# Antibody mutations against a Eubacteriales kinase

The target, a kinase from Eubacteriales: MRLEKVQDALNKKNIKFEYTEEDGCGSLDFMFRGLKFHVWEYEDNGWGAETNIYAAGRSEDIDGDYEEKISAEILSWPDMINN

The starting antibody Fv, numbered sequentially along its heavy (H:) and light (L:) chains: VH: QVQLVQSGAEVKKPGSSVKVSCKASGGLASNTLISWVRQAPGQGLEYLGEVLLSTGTANYNKKFKGRVTITADKSTSTAYMELSSLRSEDTAVYYCARERVLKTYKGSSRQYWGQGTMVTVSS VL: DVVMTQSPLSLPVTLGQPASISCRSSQSLLDSDGDTFLNWFQQRPGQSPRRLIYKASWLLSGVPDRFSGSGSGTDFTLKISRVEAEDVGVYYCMQNLKGPGTFGQGTKLEIK

Computed backbone of the complex, before any changes:
């Protein structure tokens, strides 16, 4: 199982997600405030992820410590309202 | 740092075949889609076909059905396009491109293009 | 194969003014999951093509915010809110719902 830090961040925010894995690369797809978000790993001369978590209509490529960066952004989101 | 490096320019006679190679630095994963696109001088882009490495499934533009074969060799990280029965109108720059295809075939945004290979068909 | 039809084929624009390019597909590009498999590509003079927009409206990394895509089903639009000199080139719509992918004819954007 991959993207465990990102999965932990999503769980802490009570955000439901779908996880898939292909050729050793993990993928997360989820909804937040009615918008579709994704975190899709790639291994293209090093690990990274393409994601739209910074802006729902824009994909960004994040290299290096991408799980930490993506998790930090998700944890910064407003909490889900339970009532 | 991911690069697609294509084989060099070729001059061919009508009726012959050409095989263009496309080598990917960093390897070719099974979830890779390899596409081939050509562009005749002064003309638009024309899709030749594609192969999904995970299944070996290839789809070809009907205009070229029977003349185009697209293959890949994961052990050498190299994809190939072969066009047979060449005609003068096949003179074009031939591009390879690669992208990831997720398990549900959702299509990722990342795409890499080769530098292009000029193929000239003349008598 | 899905036929993609662009208009206009030639688009002279004044710097700083908006530009709009239309694309129509012969079949719906909407999949069963609600995603629309329409892409926009840019080819600058002497360069390989690059993807600007996927799934009709999603911008790729590094693409300026002045680009936007819209549309659904069979009718799509690429807009540039304020054209800059670096935007010169040929723009193509392309579908990747039904294999093999197919391109529109291209729209040549020029500064007049």
């Amino acid at each position: 199982m991959r993207l465990e830090k990102v999965q932990d961040a999503l769980n802490k925010k009570n955000i439901k997600f779908e996880y898939t894995e292909e050729d050793g690369c993990g993928s997360l797809d989820f909804m937040f405030r009615g918008l579709k978000f994704h975190v899709w790993e790639y291994e293209d001369n090093g690990w990274g992820a393409e994601t739209n978590i910074y802006a729902a209509g824009r994909s960004e490529d994040i290299d290096g410590d991408y799980e930490e960066k993506i998790s930090a952004e998700i944890l910064s989101w407003p909490d889900m309202i339970n009532n | 740092q991911v690069q697609l490096v294509q084989s060099g320019a070729e001059v061919k006679k009508p009726g012959s075949s050409v095989k263009v190679s496309c080598k990917a630095s960093g390897g070719l994963a099974s979830n890779t889609l390899i596409s081939w696109v050509r562009q005749a001088p002064g003309q638009g882009l024309e899709y030749l076909g594609e192969v999904l490495l995970s299944t070996g499934t290839a789809n070809y533009n009907k205009k070229f059905k029977g003349r185009v074969t697209i293959t890949a060799d994961k052990s050498t990280s190299t994809a190939y396009m072969e066009l047979s029965s060449l005609r003068s109108e096949d003179t074009a720059v031939y591009y390879c491109a690669r992208e990831r295809v997720l398990k549900t075939y959702k299509g990722s945004s990342r795409q890499y293009w080769g530098q292009g290979t000029m193929v000239t068909v003349s008598s | 194969d899905v036929v993609m039809t662009q208009s206009p084929l030639s688009l002279p624009v004044t710097l700083g003014q908006p530009a709009s390019i239309s694309c129509r597909s012969s079949q719906s590009l909407l999949d069963s999951d609600g995603d629309t498999f329409l892409n926009w590509f840019q080819q600058r003079p002497g360069q390989s093509p690059r993807r600007l927009i996927y799934k009709a409206s999603w911008l790729l990394s590094g693409v300026p915010d002045r680009f936007s895509g819209s549309g659904s089903g069979t009718d799509f639009t690429l807009k540039i809110s304020r054209v800059e000199a670096e935007d010169v080139g040929v723009y193509y719509c392309m579908q990747n719902l039904k294999g093999p992918g197919t391109f529109g004819q291209g729209t040549k954007l020029e500064i007049k």

All structures and binding outcomes here were computed, and none came from an assay.

## Design 1: H:S30L, H:R100L, L:S61R

When H:S30L, H:R100L and L:S61R were applied, binding was predicted to weaken greatly. H:Ser30 had hydrogen-bonded to target Asp23, H:Arg100 had formed a salt bridge with target Glu50, and L:Ser61 had hydrogen-bonded to target Ser59 and Glu60. Removing partners of acidic residues was a plausible cause, but no reliable complex emerged. The starting antibody remained the template, the best design so far.

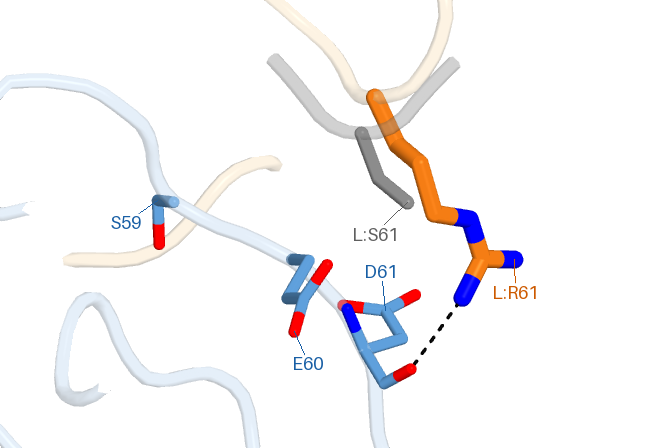
L:S61R beside target Ser59, Glu60 and Asp61, with the old side chain gray, the new one orange and target residues blue. Throughout, dashed lines are the polar contacts of just the one model drawn; the text counts only contacts that most of the models share.

## Design 2: H:Y105W, L:L60V

H:Y105W with L:L60V seemed to help predicted binding. H:Tyr105 had lacked a steady contact, whereas the larger tryptophan rested against target Trp40. L:Val60 lost the leucine's backbone hydrogen bond to target Arg58. The aromatic packing may have outweighed that loss, though neither mutation was tried alone. This became the template.

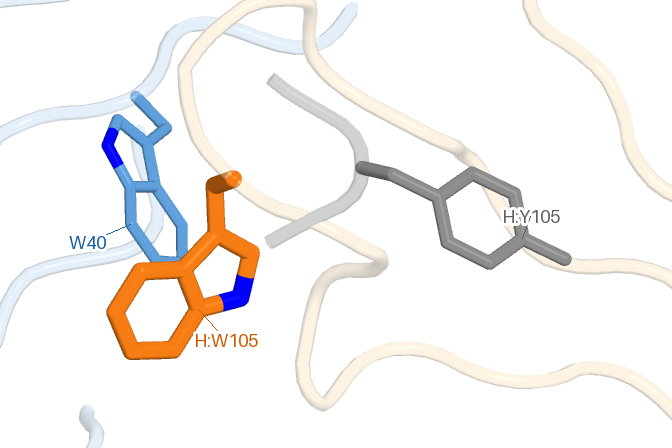
H:Y105W beside target Trp40, with the old binder overlaid on the new pose.

## Design 3: H:S30A, H:R110K

Against the target, H:S30A and H:R110K made for a far worse predicted binder, with no dependable pose. H:Arg110 had bridged target Asp44 and Asp61 and hydrogen-bonded to target Tyr42. Lysine kept the charge but perhaps could not span those partners, while alanine removed the hydroxyl that had engaged target Asp23. The template stood.

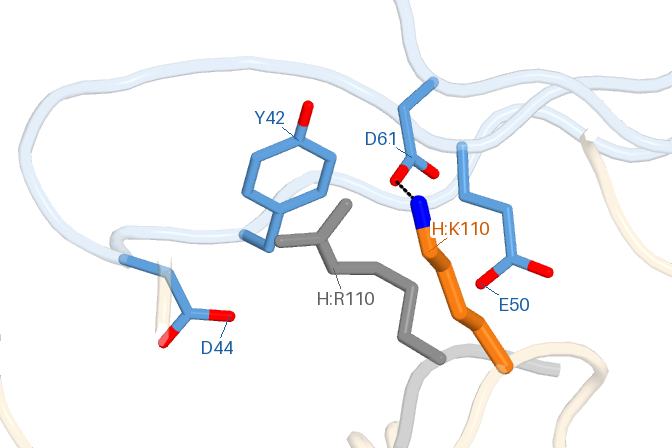
H:R110K among target Tyr42, Asp44, Glu50 and Asp61.

## Design 4: H:R98Y, L:S61T

In the H:R98Y, L:S61T variant, modelled binding was far weaker than in the template. Tyrosine could not reproduce the salt bridge from H:Arg98 to target Asp44, and threonine's extra methyl may have crowded target residues 59 to 61, where L:Ser61 had sat. The new contacts were uncertain, and neither mutation was kept.

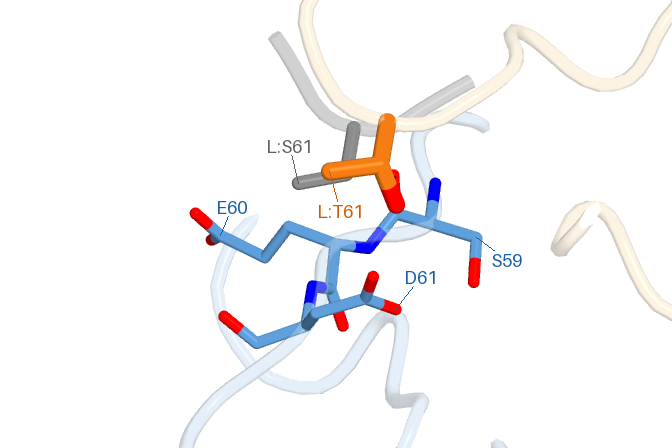
L:S61T beside target Ser59, Glu60 and Asp61.

## Design 5: H:K103G, H:S109P

With H:K103G and H:S109P applied, binding was expected to weaken sharply. H:Lys103 had lain against target Glu22, and H:Ser109 had hydrogen-bonded to target Glu50 through both backbone and side chain. Glycine offered no side chain and proline neither an amide hydrogen nor a hydroxyl, possibly explaining why the antibody could not be placed reliably. Both were dropped.

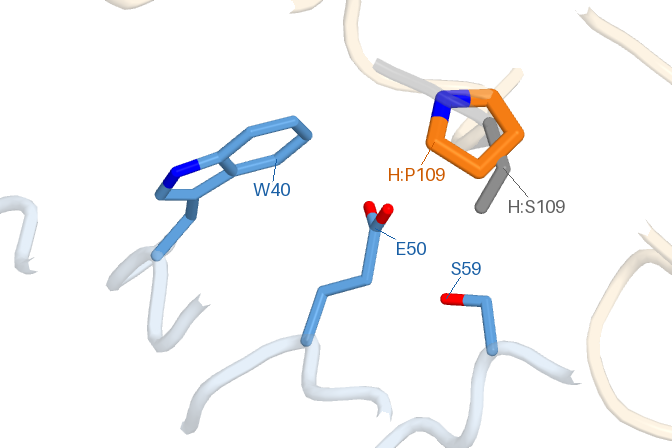
H:S109P near target Trp40, Glu50 and Ser59.

## Design 6: H:K103Y, H:T104K

H:K103Y with H:T104K appeared to hurt predicted binding. H:Tyr103 preserved the contacts with target Glu22 and reached target Thr20. H:Lys104 traded a hydrogen bond to target Asp29 for a salt bridge with target Glu18. These gains perhaps failed to offset losses elsewhere, at target Asp23, Glu41 and Asn45. The template was unchanged.

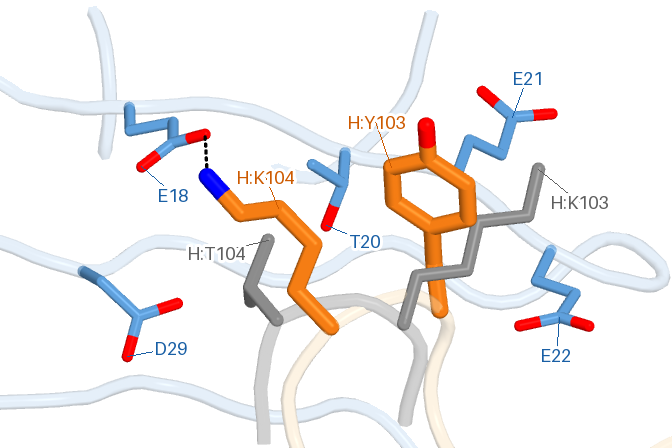
H:K103Y and H:T104K with target Glu18, Thr20, Glu22 and Asp29.

## Design 7: H:A29L, H:L102D, H:S109G

H:A29L, H:L102D and H:S109G made for a much poorer predicted binder, whose position was unresolved. H:Ala29 had touched target Asp23, and H:Leu102 target Trp40. Aspartate probably suited this aromatic patch and its acidic surroundings poorly, and glycine removed the hydroxyl bonded to target Glu50. None was carried forward.

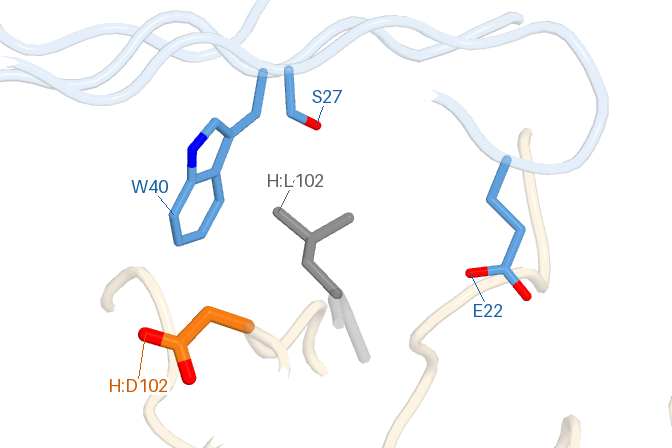
H:L102D near target Glu22, Ser27 and Trp40.

## Design 8: H:R110Y, L:S61Q

In the H:R110Y, L:S61Q variant, computed binding was far weaker than in the template, which was retained. Tyrosine lacked the charge that had paired with target Asp44 and Asp61, and glutamine may have been too long for the serine's place beside target Glu60. Without a trustworthy pose, both explanations stayed tentative.

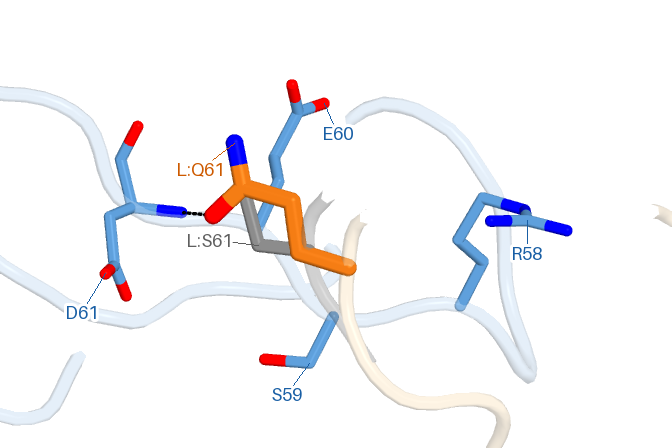
L:S61Q beside target Arg58, Ser59, Glu60 and Asp61.

## Design 9: H:A29K, H:S30N, H:L102F

When H:A29K, H:S30N and H:L102F were applied, binding was predicted to strengthen. Where alanine had touched target Asp23, H:Lys29 reached target Glu43, forming a salt bridge and a hydrogen bond to its backbone. H:Asn30 kept only the backbone bond to target Asp23, which gained a salt bridge from H:Arg100. H:Phe102 leaned on target Glu22 instead of Trp40. Better charge pairing plausibly contributed, and all three mutations entered the template.

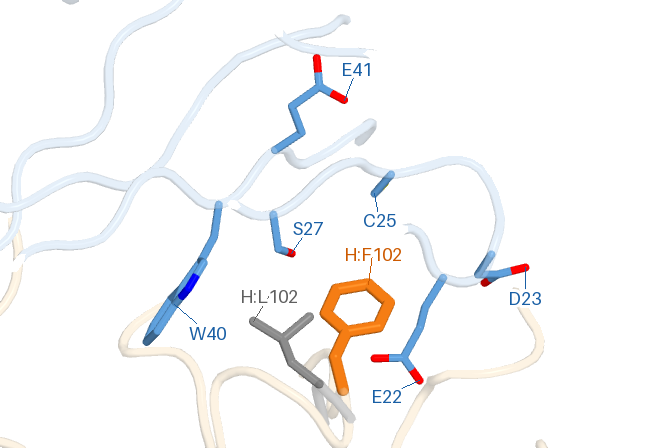
H:L102F among target Glu22, Asp23, Cys25, Ser27, Trp40 and Glu41.

## Design 10: H:R98N, H:R110T

H:R98N with H:R110T seemed to hurt predicted binding severely, leaving no credible complex. Both arginines had paired with target Asp44, and H:Arg110 also with target Asp61. Short, neutral replacements presumably left those carboxylates without partners. The template stood.

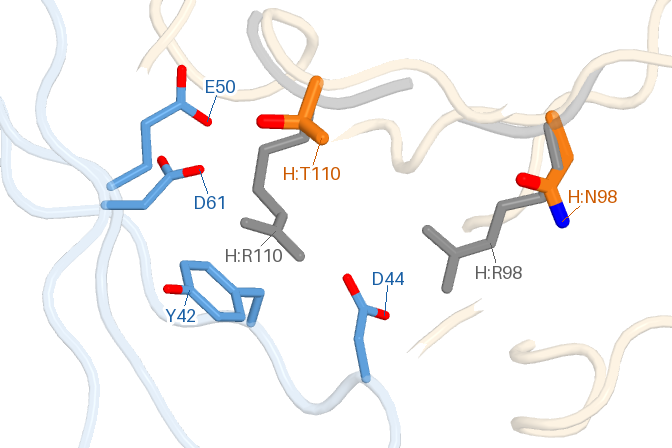
H:R110T and H:R98N near target Tyr42, Asp44, Glu50 and Asp61, with the variant overlaid on the earlier pose.

## Design 11: H:N31T, H:G107I

Against the target, H:N31T and H:G107I made for a better predicted binder. H:Thr31 nestled against target Glu22 and Asp23, where asparagine had made hydrogen bonds. H:Ile107, like glycine, only grazed target Trp40. Nearby, H:Phe102 gained contact with target Trp40, H:Trp105 with target Asp29, and H:Arg100 with the backbone of target Glu41, so the benefit may have been partly indirect. This became the template.

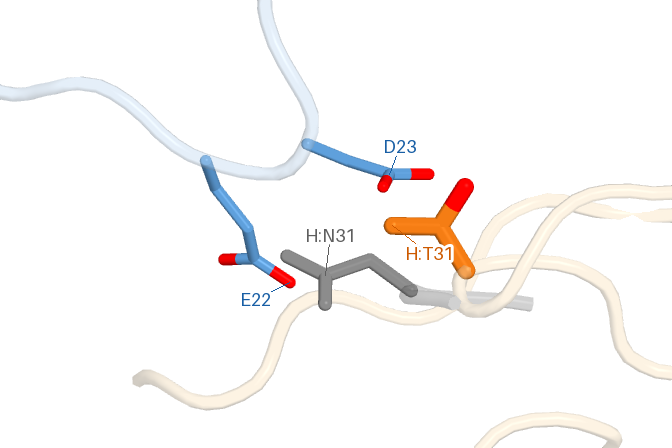
H:N31T beside target Glu22 and Asp23.

## Design 12: H:V101G, H:S109Y, H:R110E

In the H:V101G, H:S109Y, H:R110E variant, modelled binding was far weaker than in the template. H:Gly101 gave up a marginal contact, and H:Tyr109 extended to target Glu60 and Asp61. H:Glu110, however, lost the salt bridges to target Asp44 and Asp61, and its negative charge was probably repelled there. The design was set aside.

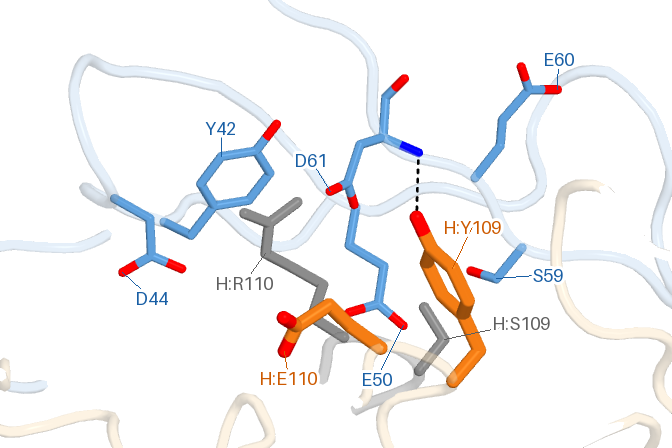
H:S109Y and H:R110E among target Tyr42, Asp44, Glu50, Ser59, Glu60 and Asp61.

## Design 13: H:R100K, L:Y54K

With H:R100K and L:Y54K applied, binding was expected to weaken. H:Lys100 kept the hydrogen bond to the backbone of target Glu41, and L:Lys54 exchanged packing against target Ser59 for a salt bridge with target Glu50. H:Trp105 meanwhile lost contact with target Asp29 and Trp40, perhaps costing more than the bridge supplied. Neither mutation was kept.

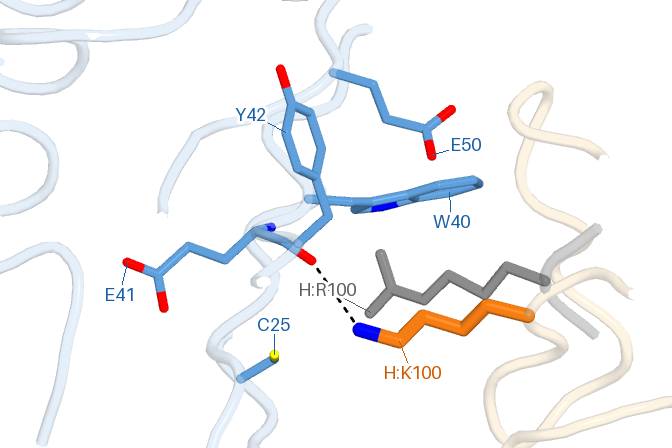
H:R100K near target Cys25, Trp40, Glu41, Tyr42 and Glu50.

## Design 14: H:R100A, H:V101R, H:F102N

Together, H:R100A, H:V101R and H:F102N appeared to hurt computed binding badly. H:Ala100 lost the bond to target Glu41, while H:Arg101, like valine, scarcely reached target Glu22. H:Asn102 still met target Trp40 and added a hydrogen bond to target Ser27, but H:Lys103 let go of target Glu22, suggesting a less well seated loop. The template was retained.

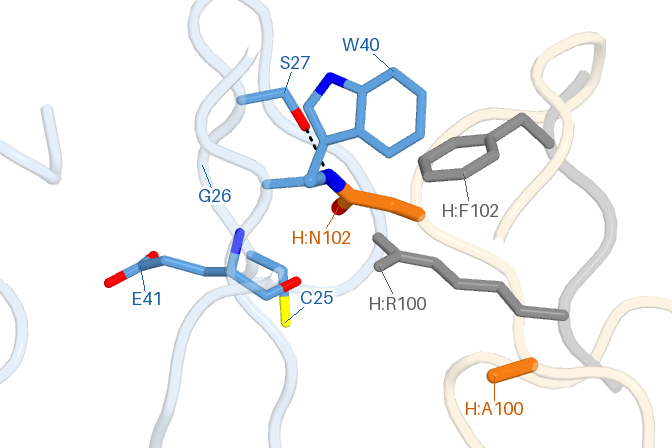
H:F102N and H:R100A near target Cys25, Ser27, Trp40 and Glu41, with the old binder overlaid on the new pose.

## Design 15: H:T31S, L:V60A

H:T31S and L:V60A made for a worse predicted binder. H:Ser31 hydrogen-bonded to target Asp23 but lost threonine's packing there and at target Glu22. L:Ala60, like valine, only brushed target Arg58 and Ser59. Packing at H:31 may have mattered more than hydrogen bonding, consistent with H:N31T, though neither change was isolated. Both mutations were dropped.

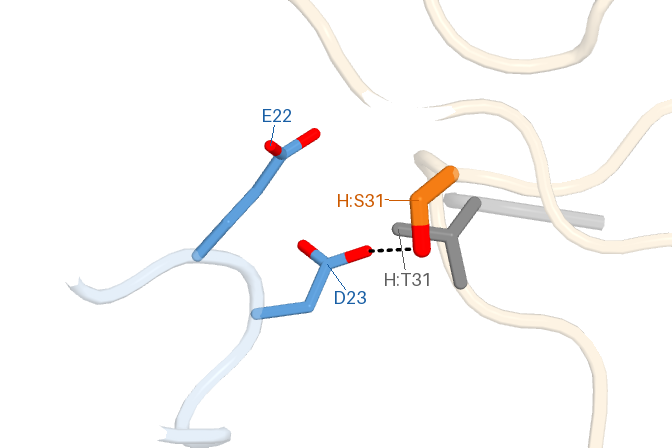
H:T31S beside target Glu22 and Asp23.

## Design 16: H:G26Y, L:W58T, L:L59S

In the H:G26Y, L:W58T, L:L59S variant, predicted binding was far weaker than in the template. H:Tyr26 stayed peripheral, and L:Ser59 preserved the backbone bonds to target Gly57 and Ser59. L:Thr58 no longer covered target His38 and Asn52 as the broad tryptophan ring had, and H:Trp105 also disengaged. Lost aromatic packing was a likely cause, and the template stood.

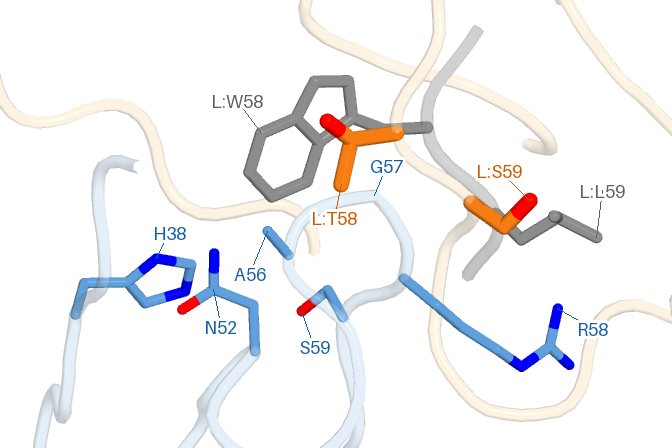
L:W58T and L:L59S with target His38, Asn52, Gly57, Arg58 and Ser59.

## Design 17: H:T31R, H:R110K

When H:T31R and H:R110K were applied, binding was predicted to weaken greatly. H:Arg31 still lay against target Glu22 and Asp23, but H:Lys110 lost the bonds to target Tyr42, Asp44 and Asp61. H:Arg100 took over the salt bridges, apparently without making up the loss. As in design 3, charge alone seemed insufficient at H:110. Neither mutation was kept.

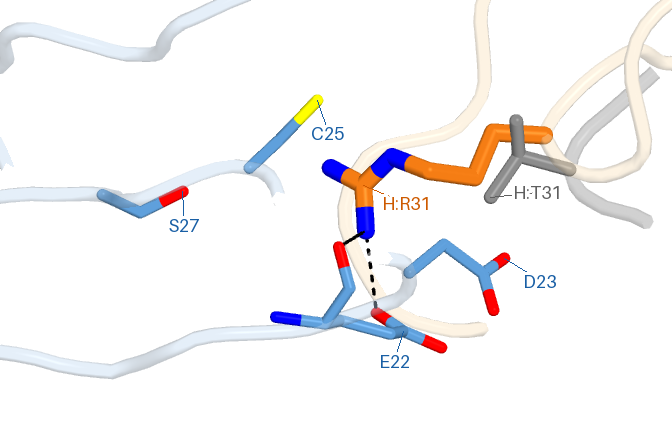
H:T31R near target Glu22, Asp23, Cys25 and Ser27.

## The final design and what the target favored

Design 11 was the best overall, with far better predicted binding than the start. It carried H:A29K, H:S30N, H:N31T, H:L102F, H:Y105W, H:G107I and L:L60V.

Its sequence: VH: QVQLVQSGAEVKKPGSSVKVSCKASGGLKNTTLISWVRQAPGQGLEYLGEVLLSTGTANYNKKFKGRVTITADKSTSTAYMELSSLRSEDTAVYYCARERVFKTWKISSRQYWGQGTMVTVSS VL: DVVMTQSPLSLPVTLGQPASISCRSSQSLLDSDGDTFLNWFQQRPGQSPRRLIYKASWLVSGVPDRFSGSGSGTDFTLKISRVEAEDVGVYYCMQNLKGPGTFGQGTKLEIK

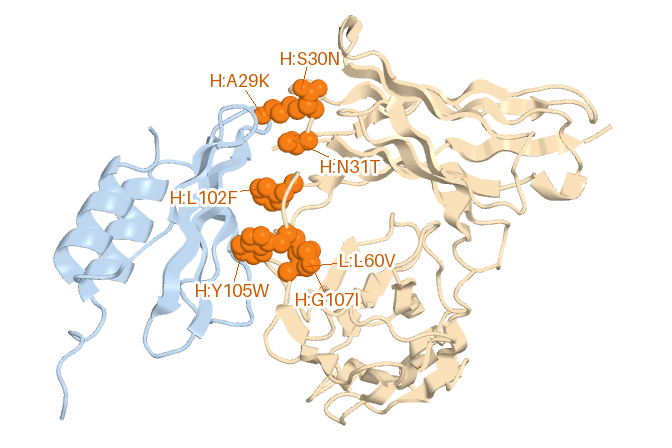
The final complex, with the target pale blue, the binder pale orange and side chains that differed from the start as orange spheres.

Because mutations always came in groups, each positional preference was an inference. The predictions favored well-placed positive groups against this acidic surface: H:Arg110 between target Asp44 and Asp61, H:Arg98 at target Asp44, and H:Lys29 at target Glu43. They also favored retaining H:Arg100 by target Glu41 and H:Lys103 by target Glu22.

For packing, they favored H:Phe102 and H:Trp105 around target Trp40, L:Trp58 over target His38 and Asn52, and H:Thr31 against target Glu22 and Asp23. Small hydroxyl side chains suited H:109 at target Glu50 and L:61 at target Glu60, beside the light chain's backbone pairing with target Gly57 and Ser59.

The predictions disfavored replacing the arginines at H:98, H:100 and H:110, including the lysine swaps tried at the latter two. They also disfavored shrinking the contacting aromatics, enlarging L:Ser61, replacing H:Ser109, and placing acidic side chains at H:102 or H:110.